Substitutions in an antibody Fv against Leuconostoc MesC

Target, protein MesC from Leuconostoc: MPDLNINEDLINNYQKLTNDIEIFHEISYIDFYNKMNNGKNSLIYLGKPTCPICVKFVPMLHDILAAKNMHIDYFNVDTFFENNSSDKINYINFFQTLNISQLPSLIFTHGDMNYQRLPIYTIKTPINAWITAINDK

Starting Fv, numbered sequentially along each chain: VH: QVQLVQSGAEVKKPGASVKVSCKGSGYTFTDYNMHWVRQAPGQRLEWIGEIGPKDGEAKYNQKFKGRVTLTVDISASTAYMELSSLRSEDTAVYYCARPMGKKSPDIGIWGQGTLVTVSS VL: DVVMTQSPLSLPVTPGEPASISCRSSQSNPILQLLTIQNWYLQKPGQSPQLLIYGGVRRHSGVPDRFSGSGSGTDFTLKISRVEAEDVGVYYCMQMSPTTDTFGQGTKVEIK

A model of the two together, with the target as the first chain:
Amino acid sequence: MPDLNINEDLINNYQKLTNDIEIFHEISYIDFYNKMNNGKNSLIYLGKPTCPICVKFVPMLHDILAAKNMHIDYFNVDTFFENNSSDKINYINFFQTLNISQLPSLIFTHGDMNYQRLPIYTIKTPINAWITAINDK
Amino acid sequence: QVQLVQSGAEVKKPGASVKVSCKGSGYTFTDYNMHWVRQAPGQRLEWIGEIGPKDGEAKYNQKFKGRVTLTVDISASTAYMELSSLRSEDTAVYYCARPMGKKSPDIGIWGQGTLVTVSS
Amino acid sequence: DVVMTQSPLSLPVTPGEPASISCRSSQSNPILQLLTIQNWYLQKPGQSPQLLIYGGVRRHSGVPDRFSGSGSGTDFTLKISRVEAEDVGVYYCMQMSPTTDTFGQGTKVEIK
């Protein structure tokens, strides 16, 4: 069984890549909520720096998006802790309503509380194919 | 420099109430939630609850719900924890604590602690 | 109700030797697991707790690199590569969650 060890170097690389504003546009909880309820078609990555699968996923995602000259909205689930106390219950309910219980999550939404979610992959090919299909005009 | 300074030690009888204060300085008080944690002699740290200073909303450890009230006075940059119907097992050091930063929610700044002794 | 279980509860060490403390969370709800943060604290005798490790693996500013954290999901470990006399005290793991913050029982590290 592969060992999903995480260390400071992997977290630092994750943060370096997710701070690349040419690729990752970090959004708040309120922005995420609005995109899911009322937004235009949006591609959103959900993750956090201490997620073992996320630290391996984001370098692949970054490379794919950079090669396609694309950007993505990024929701760091730890931003929950920036919310006031009353919003914390709503935040749990929101994730339950969307049935989002896994990280990383790569999702495409139409702004009507419906979305498509990419199954988690550990290699680039199916990730790239999914993003190409979503972006197809 | 960021500081949390708590009120002094208290001695109370069973059935009384205690109100511990925590004055924050060196930062914008309304930007950070305030947590309360206690430690009975020889026991583990125990989270009591947290309060958001902007909206005054509090969340409580269910063990204490009904006996604890968290409040803030924004104009005094001071948070309060009131514990009622005191029992001898409430004898503890009570800490206030604040997250390290706005985007770093981890509790990292602690008050000096307030010893509350409940004895008959 | 979440329970944080530490092992061992008492850890006598010889200076210069490694130490390892484990912590397990009873949180079974996958959405709440996703929304948690894991921390480690040291409480030296007579002092307030101090943050050592946050997010399971990140050292707080000023914490020596002999301290390291690892783990994921519900199982977390704090390691001290070479224990020094200043490292004595009680170590607590802690889980922050949207509903409740919970500390472990504590592990007393002492020089033998």

All structures and binding effects here were computed, and would need experiments to confirm them.

1. The mutant combining heavy-chain G52A with light-chain L32P, L34E and R58T was predicted to be far less able to bind MesC than its parent, the starting design, and was dropped. In the parent, light-chain L34 lay against target F95, S101, Q102 and L103, light-chain L32 against I92, and light-chain R58 against I11 and Q15; heavy-chain G52 had no lasting contact. The mutant could not be placed reliably. A charge in the largely nonpolar site around light-chain L34 was a plausible cause, though no substitution was isolated.

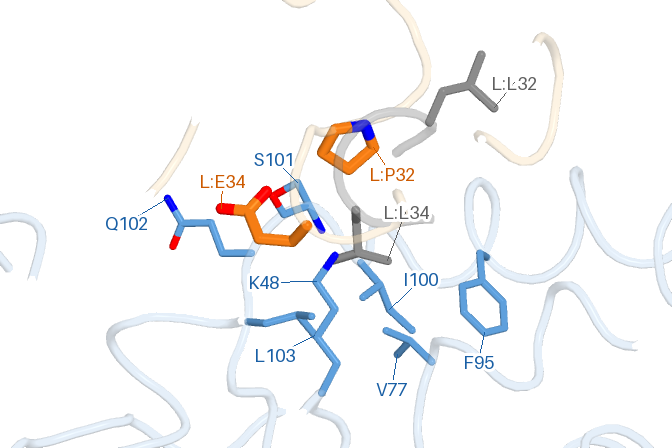
Light-chain L34E and L32P, with old side chains gray, new ones orange, and target residues including K48, F95 and L103 blue. In every panel, a dashed line is a polar contact in that particular model; the description keeps to bonds found in a majority of the models.

2. Heavy-chain K103N with light-chain L35M was evaluated for its effect on binding, and the computed call was neutral. The asparagine kept little of the lysine's contact with target E82. The methionine settled against target Y91 and F95, where the leucine had sat loosely, but light-chain L34 lost F95. Gains and losses may have cancelled, and the parent stayed.

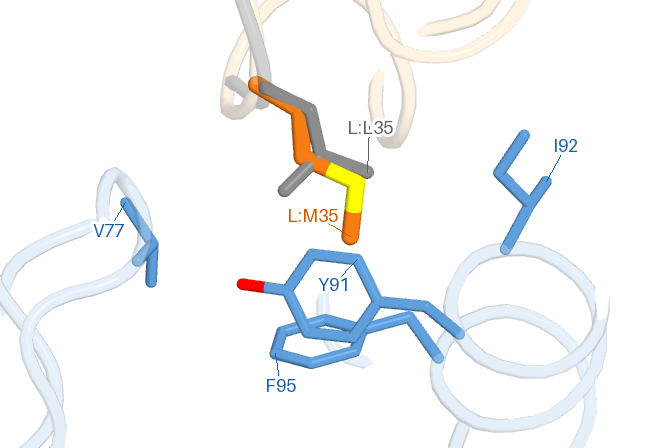
Light-chain L35M with target V77, Y91, I92 and F95.

3. The mutant with heavy-chain N33H and light-chain R59K was set against the parent, and its predicted binding was indistinguishable. The histidine rested on target S85, whereas the asparagine had grazed N83 and K88. Light-chain position 59 hydrogen-bonded to target E8 through its backbone before and after, which probably explained its tolerance of lysine. Neither substitution was kept.

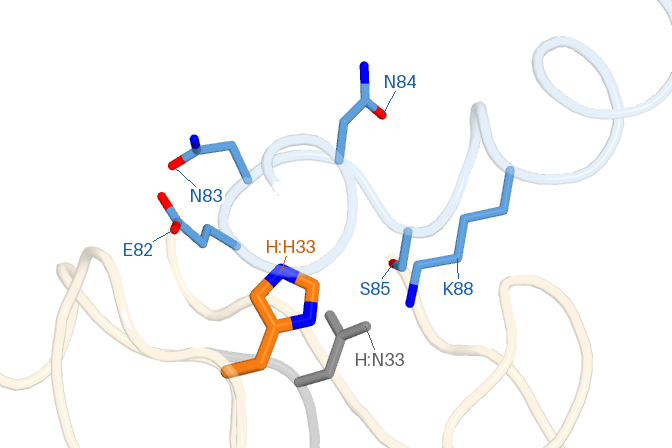
Heavy-chain N33H with target N83, S85 and K88.

4. With heavy-chain E57D and light-chain T36S introduced, predicted affinity rose, and this mutant became the parent. The shorter aspartate lay against target S86, which the glutamate had only brushed, and the serine kept the backbone hydrogen bond to target K48. Heavy-chain T30 gained a hydrogen bond to target N84, and heavy-chain N33 bonded to N83 and N84, while light-chain I37 left target D78. Closer seating on the polar loop may have helped, but neither substitution could be credited alone.

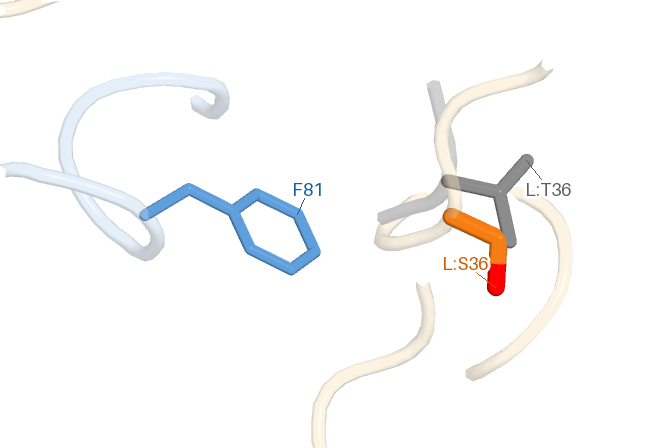
Light-chain T36S with target F81.

5. In the mutant with heavy-chain K102G and light-chain N29L, modelled recognition of MesC was far poorer than in the parent, which was retained. The lysine's backbone had hydrogen-bonded to target N83, and the asparagine had skimmed target Q96. No dependable bound arrangement emerged. Glycine can make the same backbone bond, so the contacts alone did not explain the loss; altered loop shape was one possibility.

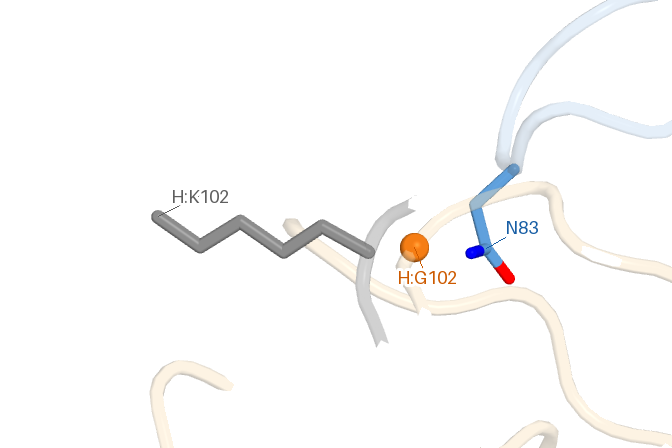
Heavy-chain K102G with target N83, the mutant overlaid on the parent's pose.

6. Heavy-chain D55N with light-chain L34I was expected to leave the Fv better able to bind, and both were carried forward. Heavy-chain position 55 remained at the fringe of target N84 and S86. The isoleucine preserved the backbone bond to target K48 and the packing against S101, Q102 and L103, but lost V77. These contacts offered no clear reason for the gain.

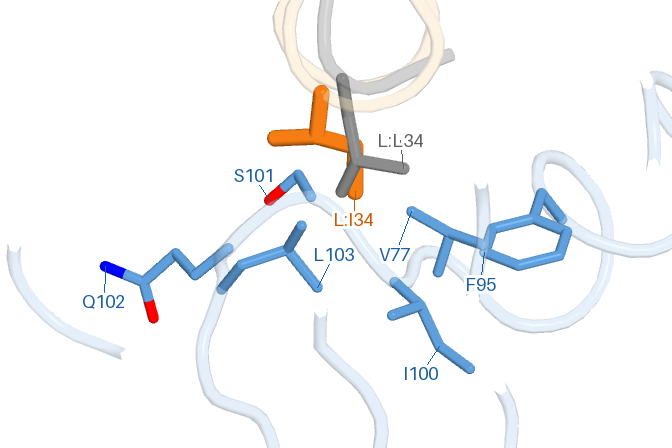
Light-chain L34I with target V77, S101, Q102 and L103.

7. Light-chain R58L and S97G were evaluated together, and the predicted effect on binding was neutral. The arginine's salt bridge to target E8 and hydrogen bond to N12 gave way to leucine packing against E8, I11 and T50. Light-chain R59 took over the salt bridge, perhaps compensating. Light-chain position 97 stayed marginal near target F81, and the parent was unchanged.

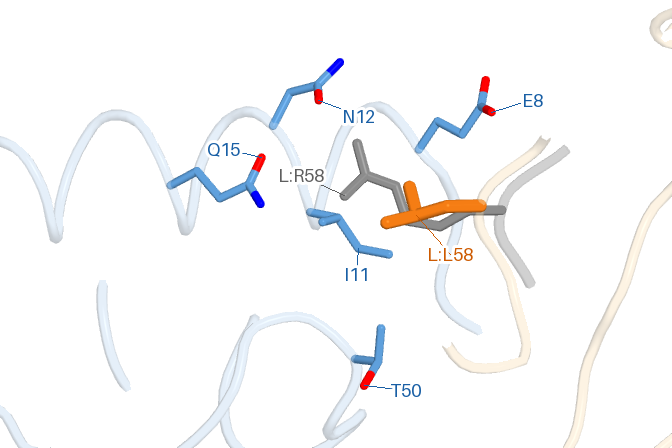
Light-chain R58L with target E8, I11, N12 and T50.

8. Set against the parent, the mutant with heavy-chain G52Y and light-chain I37D was computed to be inferior in binding, and was discarded. The tyrosine reached target N83, where glycine had only grazed N84. The aspartate gave up isoleucine's contact with target F81 and put a negative charge beside D78. Lost packing and repulsion together seemed the likelier explanation.

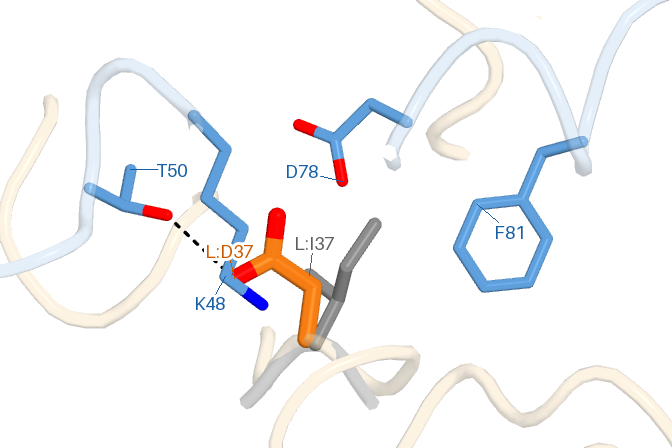
Light-chain I37D with target K48, T50, D78 and F81.

9. With heavy-chain N33F and G52Y and light-chain I37E and T99L introduced, predicted affinity rose, giving a new parent. The glutamate also lay near target D78, but it kept the F81 contact, formed a salt bridge with K48 and hydrogen-bonded to T50. Its extra methylene apparently reached partners that aspartate had missed. The leucine firmed up a faint contact with target I92, the phenylalanine stayed against N83 without the asparagine's hydrogen bonds, and the tyrosine hardly met N84. The gain could be assigned only to the whole set.

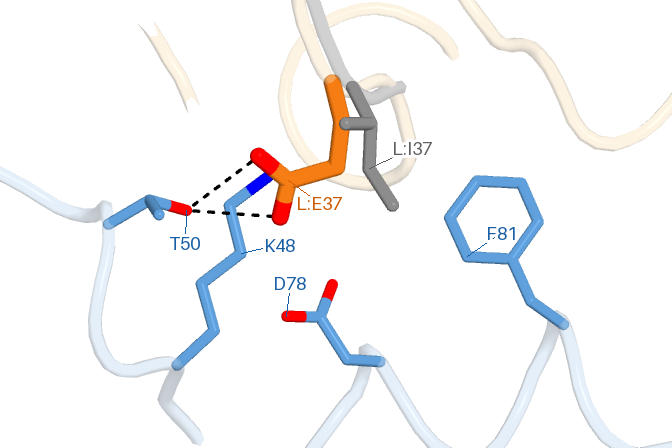
Light-chain I37E with target K48, T50, D78 and F81.

10. In the light-chain L35E and V57H mutant, predicted recognition was far poorer than in the parent, and neither substitution was kept. The leucine had nestled among target V77, F80 and F95, and the valine against I6 and N7. The mutant had no trustworthy placement on MesC. Burying a carboxylate in that hydrophobic cluster was probably costly, although the histidine may have contributed.

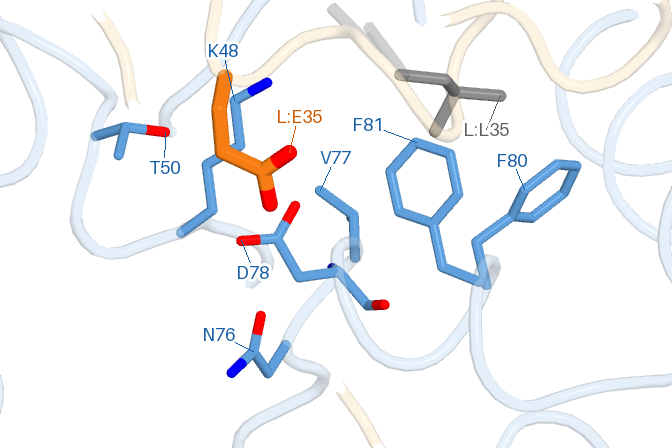
Light-chain L35E with target V77, D78, F80 and F81, the mutant overlaid on the parent's pose.

11. Heavy-chain N55G with light-chain L32P, L35F and G55R was predicted to leave the Fv far less able to bind, so the parent stayed. The phenylalanine met target F80, Y91, I92 and F95, and the arginine gained a salt bridge to D78. However, the proline lost target I92 and the new glycine lost a faint contact with N84. Light-chain L99 also moved from target I92 to I89, and light-chain M96 left F81. Proline may have distorted the loop, as possibly in the first mutant, but it was never tested alone.

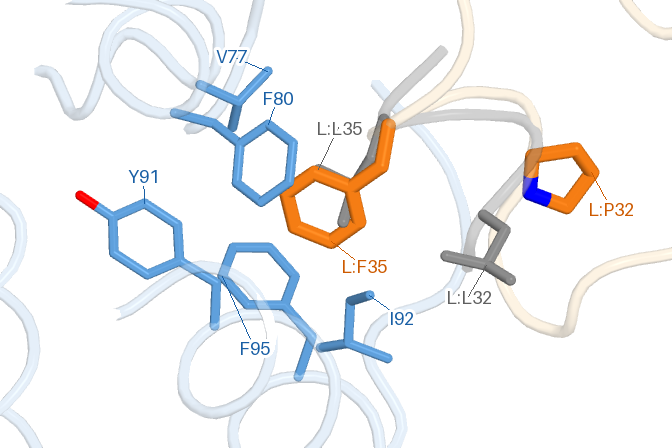
Light-chain L35F and L32P with target F80, Y91, I92 and F95.

12. Heavy-chain F33D and M100I with light-chain P30D and M96E were evaluated, and the computed call on binding was strongly unfavorable. Heavy-chain D33 lost the phenylalanine's packing against target N83 and scarcely reached K88, while heavy-chain position 100 still had no stable contact. Light-chain D30 and E96 retained target S101 and F81, respectively. Stripping water from the new carboxylates, especially beside an aromatic ring, may have been the penalty. The parent was retained.

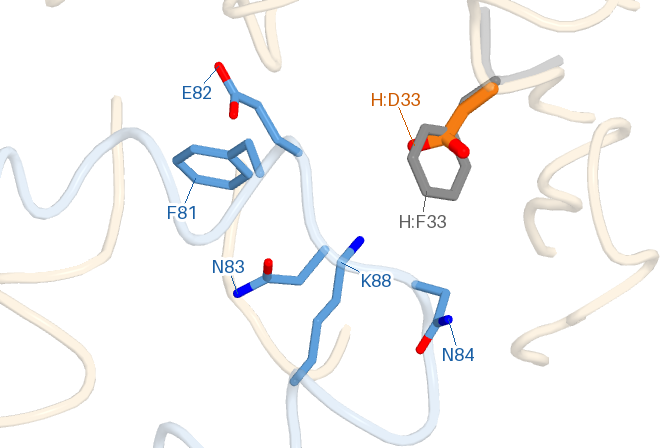
Heavy-chain F33D with target N83, N84 and K88.

13. The light-chain P30N and I31T mutant was compared with the parent, and its modelled binding was inferior. The asparagine still met target S101. The threonine kept target F95 and Q96 and traded S101 for a hydrogen bond to the I100 backbone. That bond perhaps failed to repay the loss of proline's rigidity and isoleucine's nonpolar bulk. Both substitutions were dropped.

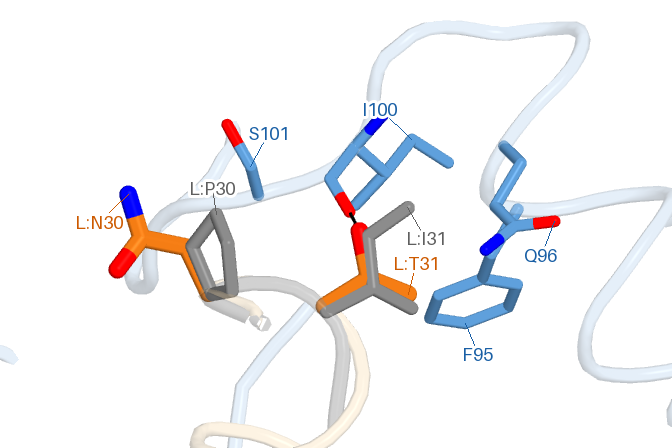
Light-chain I31T and P30N with target F95, Q96, I100 and S101.

14. With light-chain R58N and R59F introduced, predicted affinity fell, and the parent stayed. The asparagine kept target I11 but lost E8 and the hydrogen bond to N12, and the phenylalanine gave up the salt bridge to E8. Packing also shifted elsewhere, with target V77, N7 and P52 losing contacts and E82, I92 and K48 gaining them. Unlike in the seventh mutant, neither position remained positive to pair with target E8, which may have made the difference.

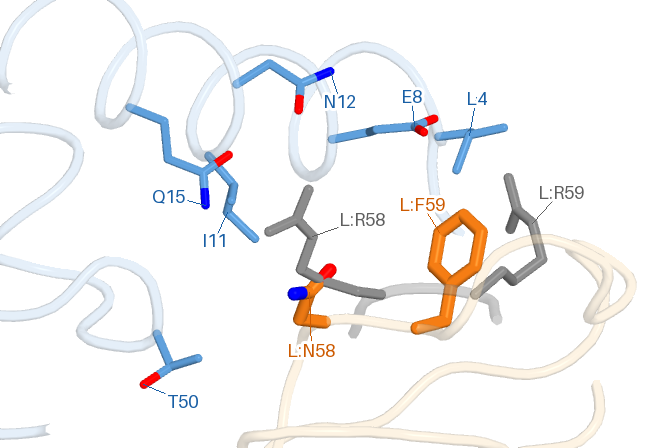
Light-chain R58N and R59F with target E8, I11 and N12.

The best design overall was the ninth mutant, predicted to bind far better than the start. It carried heavy-chain N33F, G52Y, D55N and E57D, and light-chain L34I, T36S, I37E and T99L.

Final Fv: VH: QVQLVQSGAEVKKPGASVKVSCKGSGYTFTDYFMHWVRQAPGQRLEWIGEIYPKNGDAKYNQKFKGRVTLTVDISASTAYMELSSLRSEDTAVYYCARPMGKKSPDIGIWGQGTLVTVSS VL: DVVMTQSPLSLPVTPGEPASISCRSSQSNPILQILSEQNWYLQKPGQSPQLLIYGGVRRHSGVPDRFSGSGSGTDFTLKISRVEAEDVGVYYCMQMSPLTDTFGQGTKVEIK

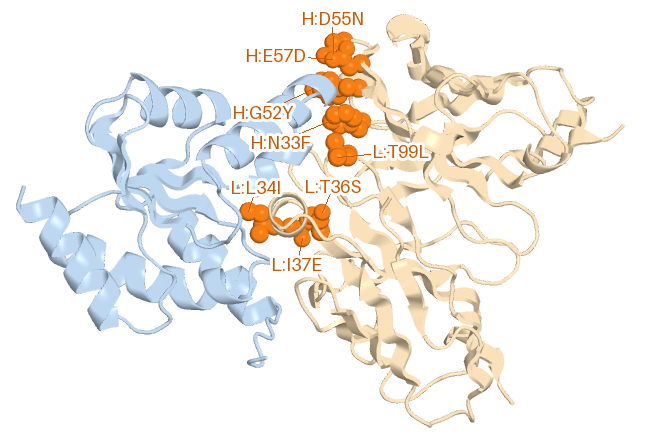
The final complex, with MesC pale blue, the Fv pale orange and side chains that differ from the start as orange spheres.

The predictions favored a nonpolar light-chain core: P30, I31, L32, I34 and L35 over the target surface around F80, I92, F95, S101 and L103, supported by light-chain M96, P98 and L99. Around it, they favored backbone hydrogen bonds from light-chain positions 34 and 36 to target K48, a glutamate at light-chain 37 long enough to reach target K48 and T50, and a positive side chain at light-chain 58 or 59 facing target E8. In the preferred design, heavy-chain E50 paired with target K88, heavy-chain P105 covered F81, and heavy-chain F33 and D57 lay along N83 and N84.

They disfavored mutants with acids at light-chain 34, 35 or 96 or heavy-chain 33, a short aspartate at light-chain 37, polar replacements at light-chain 30 and 31, proline at light-chain 32, or glycine at heavy-chain 102. Every mutant combined substitutions, so each of these single-position preferences remained an inference.